# Fitting a nanobody to ribosomal protein uL24

A tyrosine projects from a strand of the large ribosomal subunit protein uL24, offering a binder both a ring to lean on and a hydroxyl for hydrogen bonding. Here we compare variants of a nanobody directed at the surface around it.

Target sequence: MHVKKGDTVQVISGSDKGKVGEILRVYPETSKVVVKGVNVRTKHVKPQQEGESGQIQTFEAPIHSSNVLPYSTKQKVASRISYTFNADGRKVRMLKKTGEIID

Starting nanobody: EVQLVESGGGLVQPGGSLRLSCAASGFTFSGYVMSWVRQAPGKGLEWVADIFPDDNATYYVDSVKGRFTISRDNAKKSLYLQMNSLRAEDTAVYYCARYAPSYSPESPFDHRGQGTLVTVSS

Here is the predicted structure of the unmutated complex.
């Protein structure tokens, strides 16, 4: 998967298009990601006992990783990635548009 | 006060099964994403599975997919992990956790229980 937890990404399609946020969780098997502030759902939970107040819960639901691109905060641009090798011979991710290493 | 209490751990042979339970109290359980996480001896915390509150969608770490099943019973305020085909690498303390991804950069959980030990040994 081209993104991982902690990456800053921009949403490139759907109702949240243009939003920038940090990846909070990655689900590799389904190619899903959870992005802070993106696909926020509200669940209103009714009180079941006298004296309890109802609850409003919000959470970010997963979106497909194809709907996001890594985002350069320095240059304020979303970019596809390419792969290169660092001095240790390890494969690392680089933003194509900026040349930034994001690993 | 939020409380999460795990149970059901124990010693089991490779290939065996266990069912873990987590009793939740002090919060609106049905409104939260809930998780199982584990810590093997000498290792950091590893995420195992999530279950989402609105559609009960489930997600698993790759190493347990097909063997473990997370489930919940909102009426009983309980979270479960059915663990089948257990392997030595599954040996860990298992924690029930309430998912809160904005809580901390290092940990997306704002509450977890004391844990229950699962030992898989021949």
């Amino acid at each position: 998967m081209h993104v991982k937890k902690g990456d800053t990404v921009q949403v490139i399609s759907g109702s949240d298009k243009g939003k920038v946020g940090e990846i909070l969780r990655v689900y590799p098997e389904t190619s899903k990601v959870v992005v802070k502030g993106v696909n926020v759902r509200t669940k209103h939970v009714k009180p079941q006992q006298e004296g309890e107040s109802g609850q409003i819960q919000t959470f970010e639901a997963p979106i497909h990783s194809s709907n996001v691109l890594p985002y350069s905060t320095k240059q304020k641009v979303a970019s596809r990635i390419s792969y290169t090798f660092n001095a240790d011979g390890r494969k690392v991710r680089m933003l194509k548009k900026t040349g930034e290493i994001i690993d | 006060e939020v409380q999460l209490v795990e149970s059901g751990g124990g010693l089991v042979q490779p290939g065996g099964s266990l069912r873990l339970s987590c009793a939740a109290s002090g919060f609106t359980f049905s409104g939260y994403v809930m998780s199982w996480v584990r810590q093997a001896p000498g290792k950091g915390l590893e995420w195992v599975a999530d279950i989402f509150p609105d559609d009960n969608a489930t997600y698993y770490v790759d190493s347990v997919k097909g063997r473990f099943t997370i489930s919940r019973d909102n009426a009983k305020k309980s979270l479960y992990l059915q663990m089948n085909s257990l392997r030595a690498e599954d040996t860990a303390v298992y924690y029930c956790a309430r998912y809160a991804p904005s809580y901390s950069p290092e940990s997306p959980f704002d509450h977890r229980g004391q844990g229950t030990l699962v030992t898989v040994s021949s």

All structures and outcomes are computed rather than measured, with each mutation's effect inferred from how a structure prediction model rates the interface. Residues are numbered sequentially along each chain, without an antibody numbering scheme.

The tyrosine is target Tyr27. In the starting model, binder Trp47, Asp50, Phe52 and Tyr59 gather around it, while binder Val33, Phe52, Pro53 and Asp54 meet target Phe59. Each round mutates the parent, meaning the best nanobody so far, whose binding loops are called CDR1, CDR2 and CDR3.

## Round 1

Problem: What does Ser35Asp/Tyr59Asn/Tyr99Gln do to the starting design?

Solution: Computed binding goes down sharply, and the parent stays. In the parent, CDR2 Tyr59 rests on target Tyr27 and Pro62, CDR3 Tyr99 lies against target Arg25, and CDR1 Ser35 grazes that arginine. The variant cannot be placed reliably. Losing aromatic surface is a plausible cause, but the mutations are not separated.

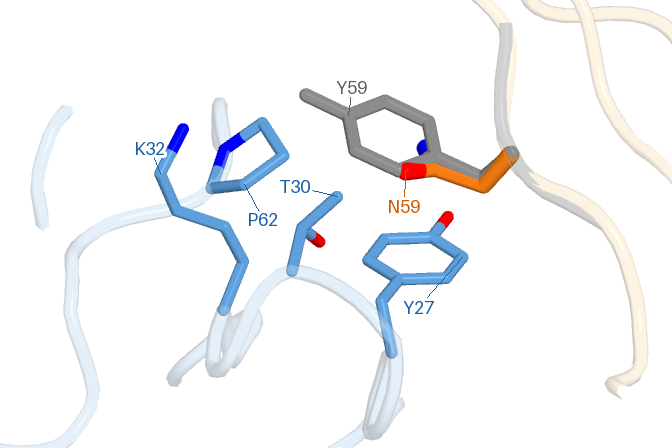
Tyr59Asn overlaid on the parent's pose, with the old side chain gray, the new one orange, and target Tyr27, Thr30, Lys32 and Pro62 blue. Dashes in these pictures mark polar contacts in a single prediction; the text follows the consensus of the predictions, so the two can differ.

## Round 2

Problem: How does Val33Phe in CDR1 fare?

Solution: It is predicted to be strongly deleterious and is dropped. Binder Val33 sits against target Phe59, and with phenylalanine there the model finds no convincing arrangement. Both side chains are hydrophobic, so the likely difficulty is fitting a ring into a space suited to valine.

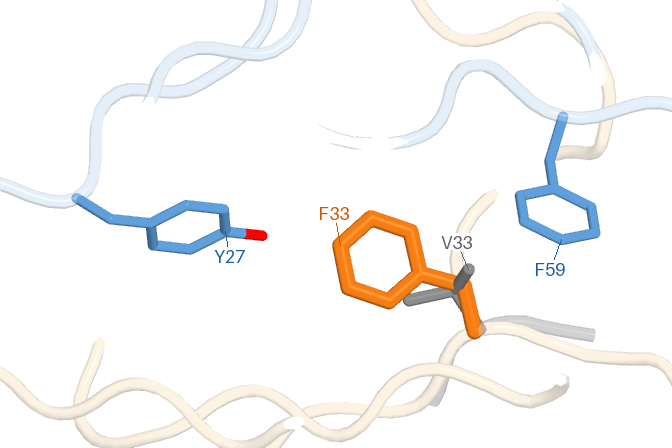
Val33Phe beside target Tyr27 and Phe59.

## Round 3

Problem: What follows from Pro53Gly/Tyr99Asn/Pro101Leu?

Solution: The modelled interface deteriorates badly, so the parent remains. Its CDR2 Pro53 touches target Phe59 and hydrogen-bonds through its backbone to target Lys43, while CDR3 Tyr99 and Pro101 cover target Arg25 and Leu24. The variant's position is uncertain. Proline restrains a backbone, so these replacements may loosen the loops, though no single mutation can be blamed.

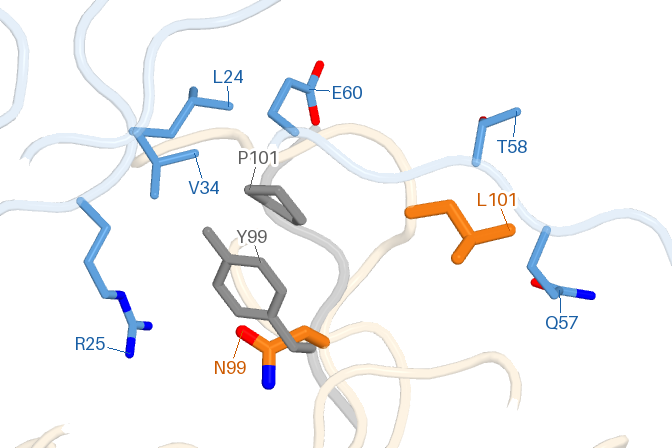
Pro101Leu and Tyr99Asn overlaid on the parent's pose, near target Leu24, Arg25 and Glu60.

## Round 4

Problem: What happens with Tyr59Ile alone?

Solution: The mutation is computed to be highly unfavorable and is discarded. Binder Tyr59 lies against target Tyr27 and Pro62, whereas the isoleucine variant has no dependable placement. Hydrophobic character alone appears insufficient, perhaps because a branched chain cannot reproduce a flat ring face.

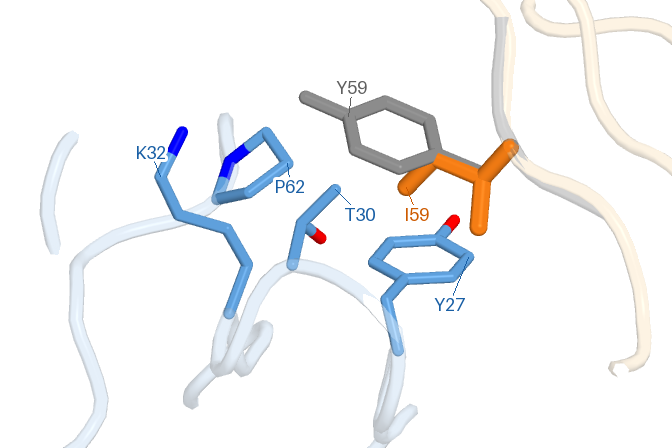
Tyr59Ile overlaid on the parent's pose, with target Tyr27, Thr30, Lys32 and Pro62.

## Round 5

Problem: How does the design respond to Tyr32Val in CDR1?

Solution: Computed binding is about the same, and the parent is retained. Binder Tyr32 leans on target Gln57 and hydrogen-bonds to it, while valine hardly reaches it. That interaction seems dispensable in this parent, a reminder that a visible hydrogen bond need not contribute much.

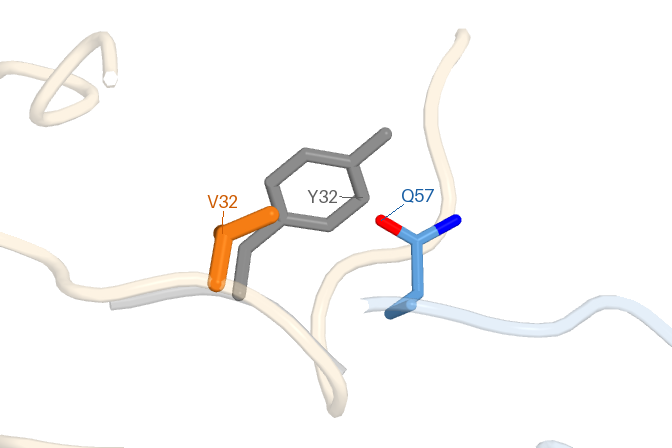
Tyr32Val next to target Gln57.

## Round 6

Problem: What is the effect of Ser30Gln/Gly31Met/Asp50Tyr?

Solution: Computed binding falls steeply, and the set is rejected. In the parent, CDR2 Asp50 forms a salt bridge with target Arg25 and a hydrogen bond with target Tyr27. In CDR1, the Ser30 backbone bonds to target Lys43, and Gly31 skims target Lys43, Val45 and Gln57. No trustworthy complex emerges for the variant, which could reflect lost charge pairing, added bulk or both.

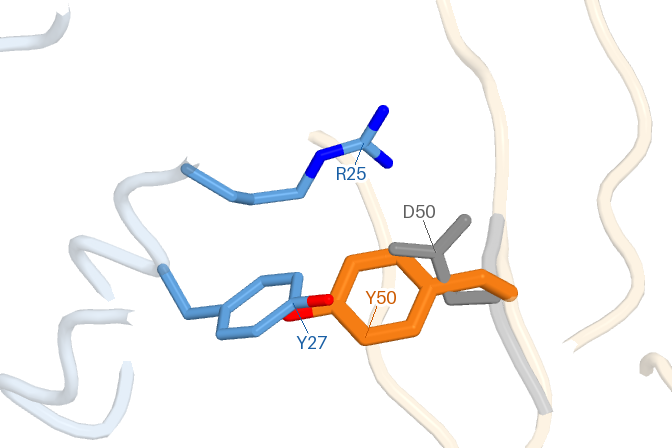
Asp50Tyr overlaid on the parent's pose, with target Arg25 and Tyr27.

## Round 7

Problem: Where does Thr28Asn/Tyr99Gly/Pro101Gly leave the design?

Solution: The combination is predicted to be neutral and is not carried forward. CDR1 Asn28 touches target Val45 as threonine does. In CDR3, Gly99 gives up the contact with target Arg25, and Gly101 only brushes target Leu24 and Glu60. Those CDR3 side chains therefore look nonessential. This casts suspicion on Pro53Gly in round 3, although the CDR3 replacements there differ.

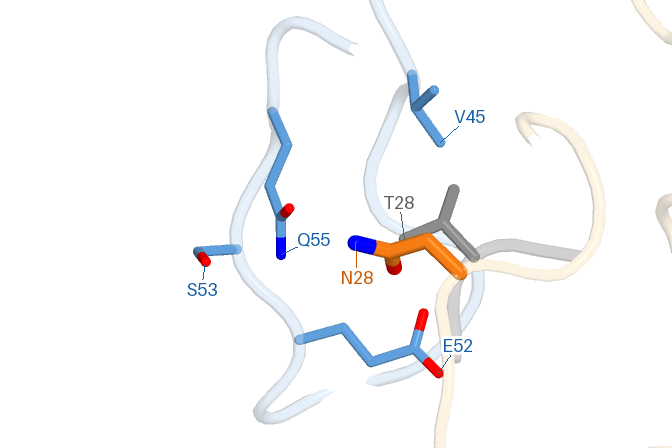
Thr28Asn among target Val45, Glu52, Ser53 and Gln55.

## Round 8

Problem: What does Tyr59Val do?

Solution: The modelled interface deteriorates severely, and tyrosine stays. Without the binder ring that meets target Tyr27 and Pro62, the nanobody again lacks a settled position. Valine and isoleucine together suggest that this spot needs the reach or flatness of tyrosine, which also fits the asparagine variant of round 1.

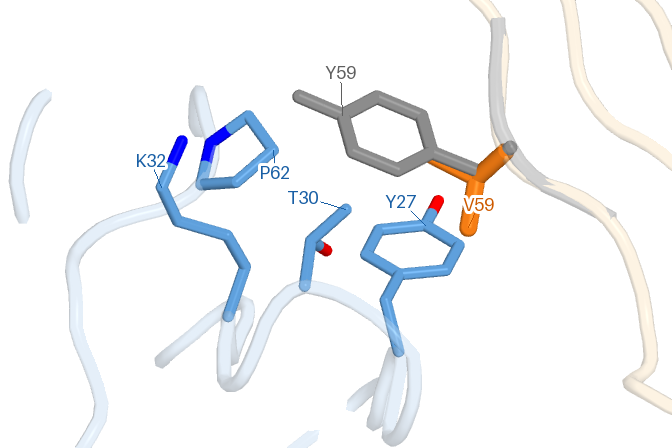
Tyr59Val overlaid on the parent's pose, near target Tyr27, Thr30, Lys32 and Pro62.

## Round 9

Problem: How does Ser102Gln in CDR3 compare with the parent?

Solution: Computed binding is essentially unchanged, so serine is kept. Binder Ser102 makes only glancing contact with target Lys36, and glutamine finds no lasting partner. Exchanging polar residues at the fringe of the interface probably leaves little to gain or lose.

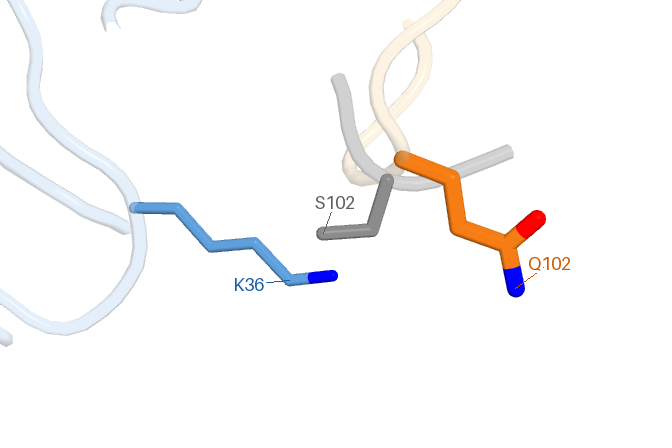
Ser102Gln with target Lys36.

## Round 10

Problem: What comes of Phe52Asn in CDR2?

Solution: It is computed to be very unfavorable and is set aside. Binder Phe52 spans target Tyr27, Phe59 and Pro62, linking the site's aromatic residues. The asparagine variant cannot be positioned with confidence, presumably because a small polar amide covers this nonpolar patch poorly.

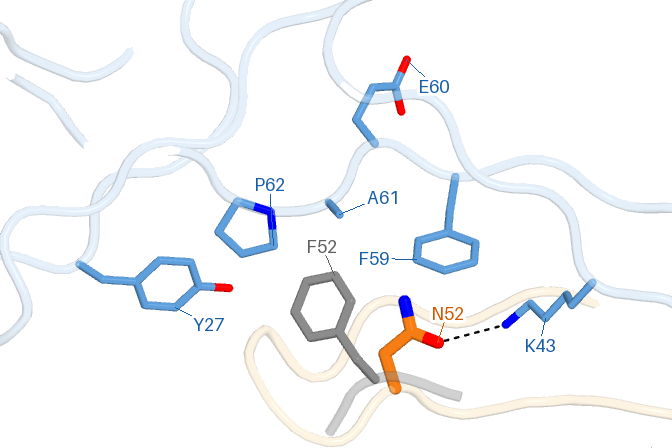
Phe52Asn amid target residues including Tyr27, Phe59 and Pro62.

## Round 11

Problem: How does Gly31Thr/Asp54Tyr/Pro108Ile turn out?

Solution: Computed binding drops a long way, leaving the parent in place. There, CDR2 Asp54 pairs with the charge of target Arg41 and touches target Phe59. Binder Gly31 lies lightly against the target, as does CDR3 Pro108 near target Lys5 and Arg25. The variant gives no reliable geometry. Losing the salt bridge may matter, but so may crowding or altered loop shape.

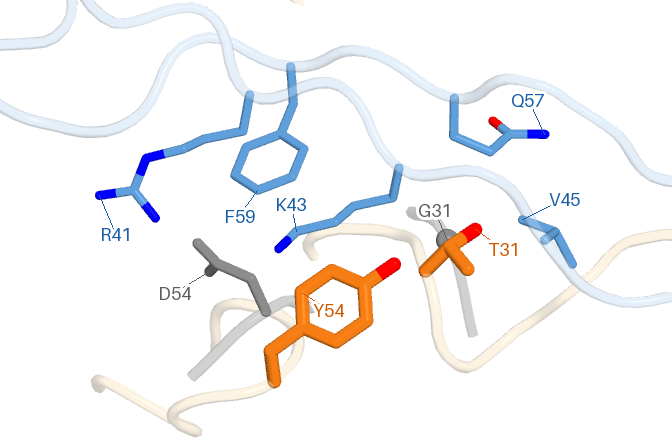
Asp54Tyr and Gly31Thr with target Arg41, Lys43, Val45, Gln57 and Phe59.

## Round 12

Problem: What is the result of Tyr103Gln in CDR3?

Solution: Computed binding goes up, and this variant becomes the parent. Binder Tyr103 has no consistent partner, whereas Gln103 lies against target Leu24 and hydrogen-bonds to target Arg25. Binder Pro105 also reaches Leu24, suggesting that the slimmer, flexible side chain lets the loop settle closer. The gain comes even though binder Glu106 approaches the like-charged target Glu22 and binder Tyr32 loses its hydrogen bond to target Gln57.

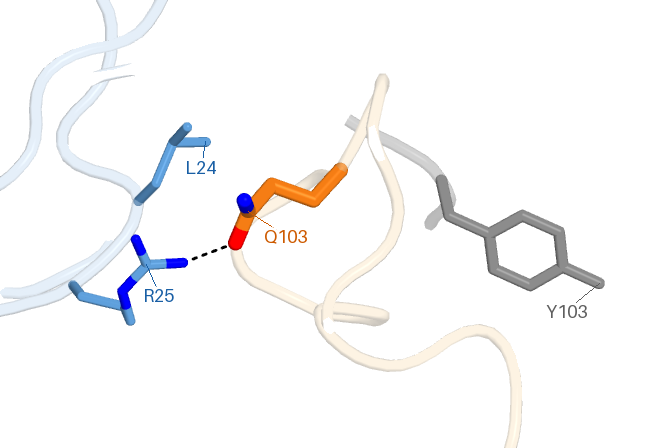
Tyr103Gln beside target Leu24 and Arg25.

## Round 13

Problem: What does Tyr32Leu do in this parent?

Solution: It is predicted to be deleterious, so tyrosine remains. Leucine still touches target Gln57, and binder Thr28 now does too. The losses are in CDR3, where Gln103 leaves target Leu24 and Pro105 loses both its backbone hydrogen bond to target Lys5 and its contact with target Gly6. The local contacts do not explain the result, but the nanobody may shift as a whole.

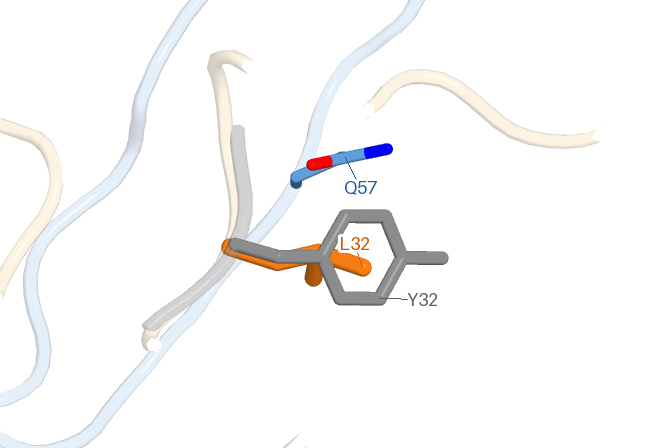
Tyr32Leu next to target Gln57.

## Round 14

Problem: How does Thr28Ala in CDR1 fare?

Solution: The modelled interface improves, and alanine joins the parent. Binder Thr28 touches target Val45 and hydrogen-bonds to target Gln55. Alanine gives up that bond but nestles against both residues, and binder Tyr32 regains its hydrogen bond to target Gln57. A small methyl group may let this edge of CDR1 sit more comfortably.

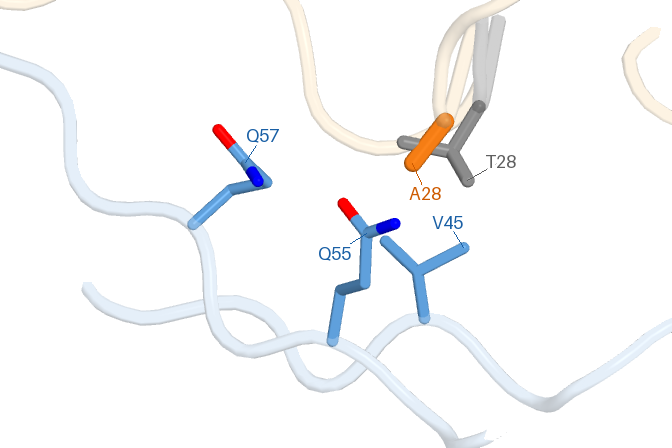
Thr28Ala with target Val45, Gln55 and Gln57.

## Round 15

Problem: What happens with Asp50Leu?

Solution: Computed binding plunges, and the mutation is dropped. Binder Asp50 makes a salt bridge to target Arg25 and a hydrogen bond to target Tyr27, and the leucine variant yields no credible complex. Leucine has a similar branched shape but can form neither bond, so the carboxylate is probably what counts.

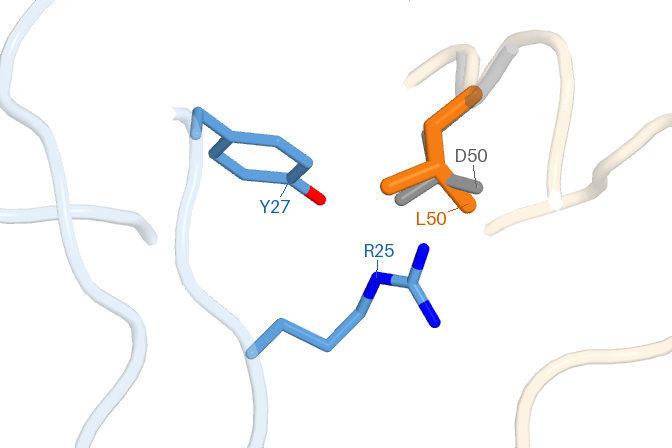
Asp50Leu overlaid on the parent's pose, with target Arg25 and Tyr27.

## Round 16

Problem: What is the effect of Tyr32Gln/Pro53Gln/Tyr99Trp?

Solution: The set is predicted to be severely deleterious and is not kept. In the parent, Tyr32 and Tyr99 hydrogen-bond to target Gln57 and Arg25 respectively, and Pro53 engages target Lys43 and Phe59. The variant's placement is unresolved. Both sets that replace binder Pro53 fare very poorly, which hints that its rigidity matters, but neither isolates it.

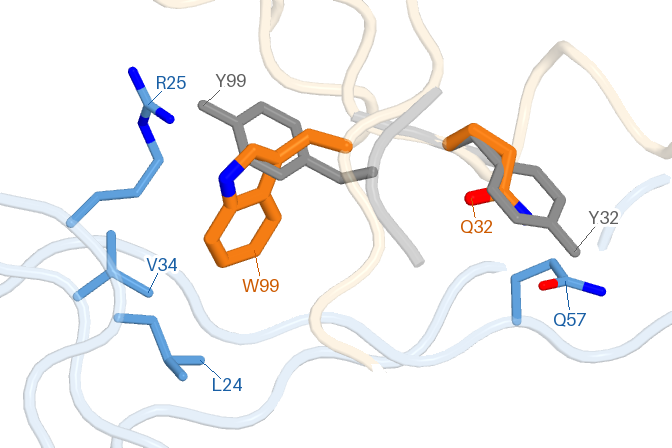
Tyr99Trp and Tyr32Gln overlaid on the parent's pose, with target Leu24, Arg25, Val34 and Gln57.

## Round 17

Problem: How does the design respond to Asp50Lys?

Solution: The change is computed to be strongly unfavorable, and aspartate stays. In place of the parent's bonds to target Arg25 and Tyr27, the model offers no clear arrangement. Lysine may repel the arginine, but uncharged leucine also fares badly, so loss of the carboxylate could account for both results.

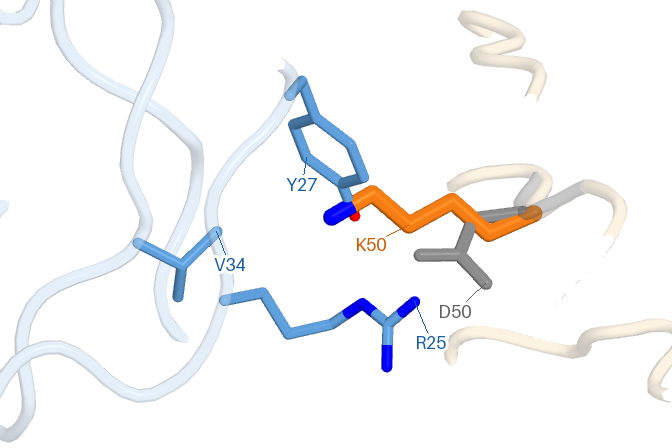
Asp50Lys overlaid on the parent's pose, near target Arg25, Tyr27 and Val34.

## Round 18

Problem: What follows from Ser30Gly/Tyr99Val/Phe109Tyr?

Solution: The combination is predicted to be beneficial and becomes the parent. Binder Gly30 keeps the backbone hydrogen bond to target Lys43, which needs no side chain. In CDR3, Val99 largely withdraws from target Arg25, while Tyr109 presses against that arginine and hydrogen-bonds to it, where Phe109 only grazes it. One tyrosine seems to take over from the other, though the gain belongs to the whole set.

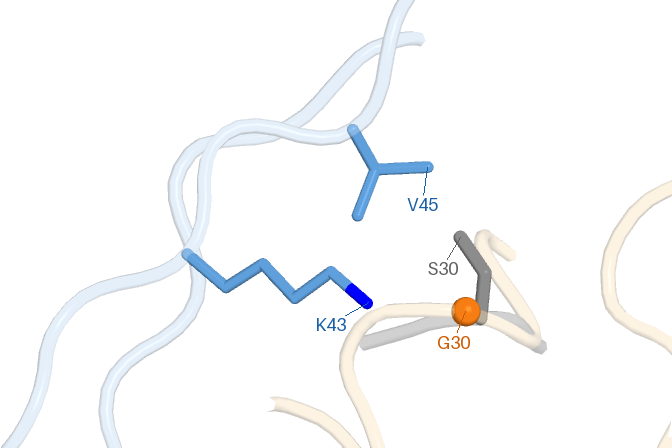
Ser30Gly beside target Lys43 and Val45.

## Round 19

Problem: What does Pro105Ser in CDR3 do?

Solution: Computed binding goes down, so proline is retained. Binder Pro105 fits against target Lys5, Gly6, Glu22 and Leu24, with a backbone hydrogen bond to Lys5, and serine holds none of these. Binder Gln103 also leaves target Leu24, and binder Tyr59 leaves target Thr30. New backbone hydrogen bonds between binder Ser102 and target Lys36 and Thr58, plus contact between binder Trp47 and target Arg25, apparently fail to compensate. Proline probably supplies both surface and loop shape.

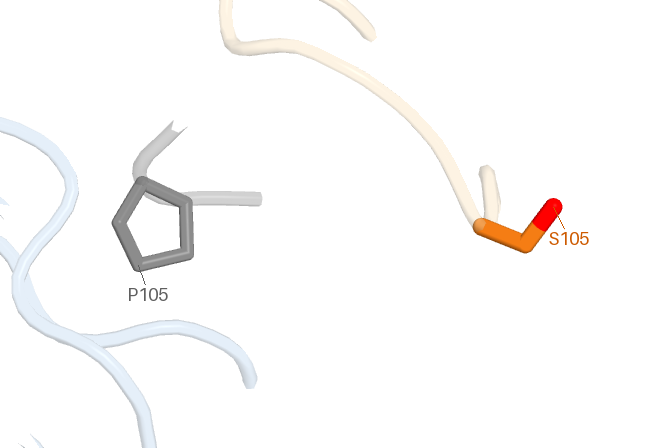
Pro105Ser, with the parent overlaid on the variant's pose.

## What uL24 wants from a binder

The best design overall comes from round 18 and carries Thr28Ala/Ser30Gly/Tyr99Val/Tyr103Gln/Phe109Tyr. Its computed binding is far better than that of the start, and its interface is predicted with confidence.

Final nanobody: EVQLVESGGGLVQPGGSLRLSCAASGFAFGGYVMSWVRQAPGKGLEWVADIFPDDNATYYVDSVKGRFTISRDNAKKSLYLQMNSLRAEDTAVYYCARVAPSQSPESPYDHRGQGTLVTVSS

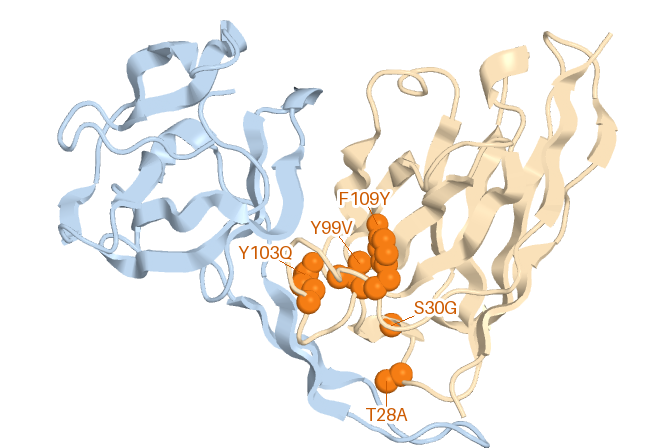
The whole final complex, with the target pale blue, the binder pale orange, and side chains that differ from the start as orange spheres.

The predictions favor an aromatic core over target Tyr27, Phe59 and Pro62, supplied by binder Phe52 and Tyr59, with a compact Val33 alongside. They also favor an acidic side chain at binder position 50, where aspartate engages target Arg25 and Tyr27. Binder Pro53 and Asp54 are sensible to keep, although they are only ever changed alongside other residues.

Around that core, the models prefer a CDR3 that meets target Leu24 through Gln103 and Pro105 and offers target Arg25 a tyrosine, at position 109 in the best design. In CDR1, they favor a small Ala28 against target Val45 and Gln55, while Gly30 reaches target Lys43 through its backbone. Binder Tyr32 is less clear-cut, since valine is neutral in one parent and leucine unfavorable in another.

The predictions argue against a bulky ring at binder position 33, a hydrophobic or positive residue at 50, a small polar residue at 52, a branched aliphatic residue at 59, and serine in place of the proline at 105.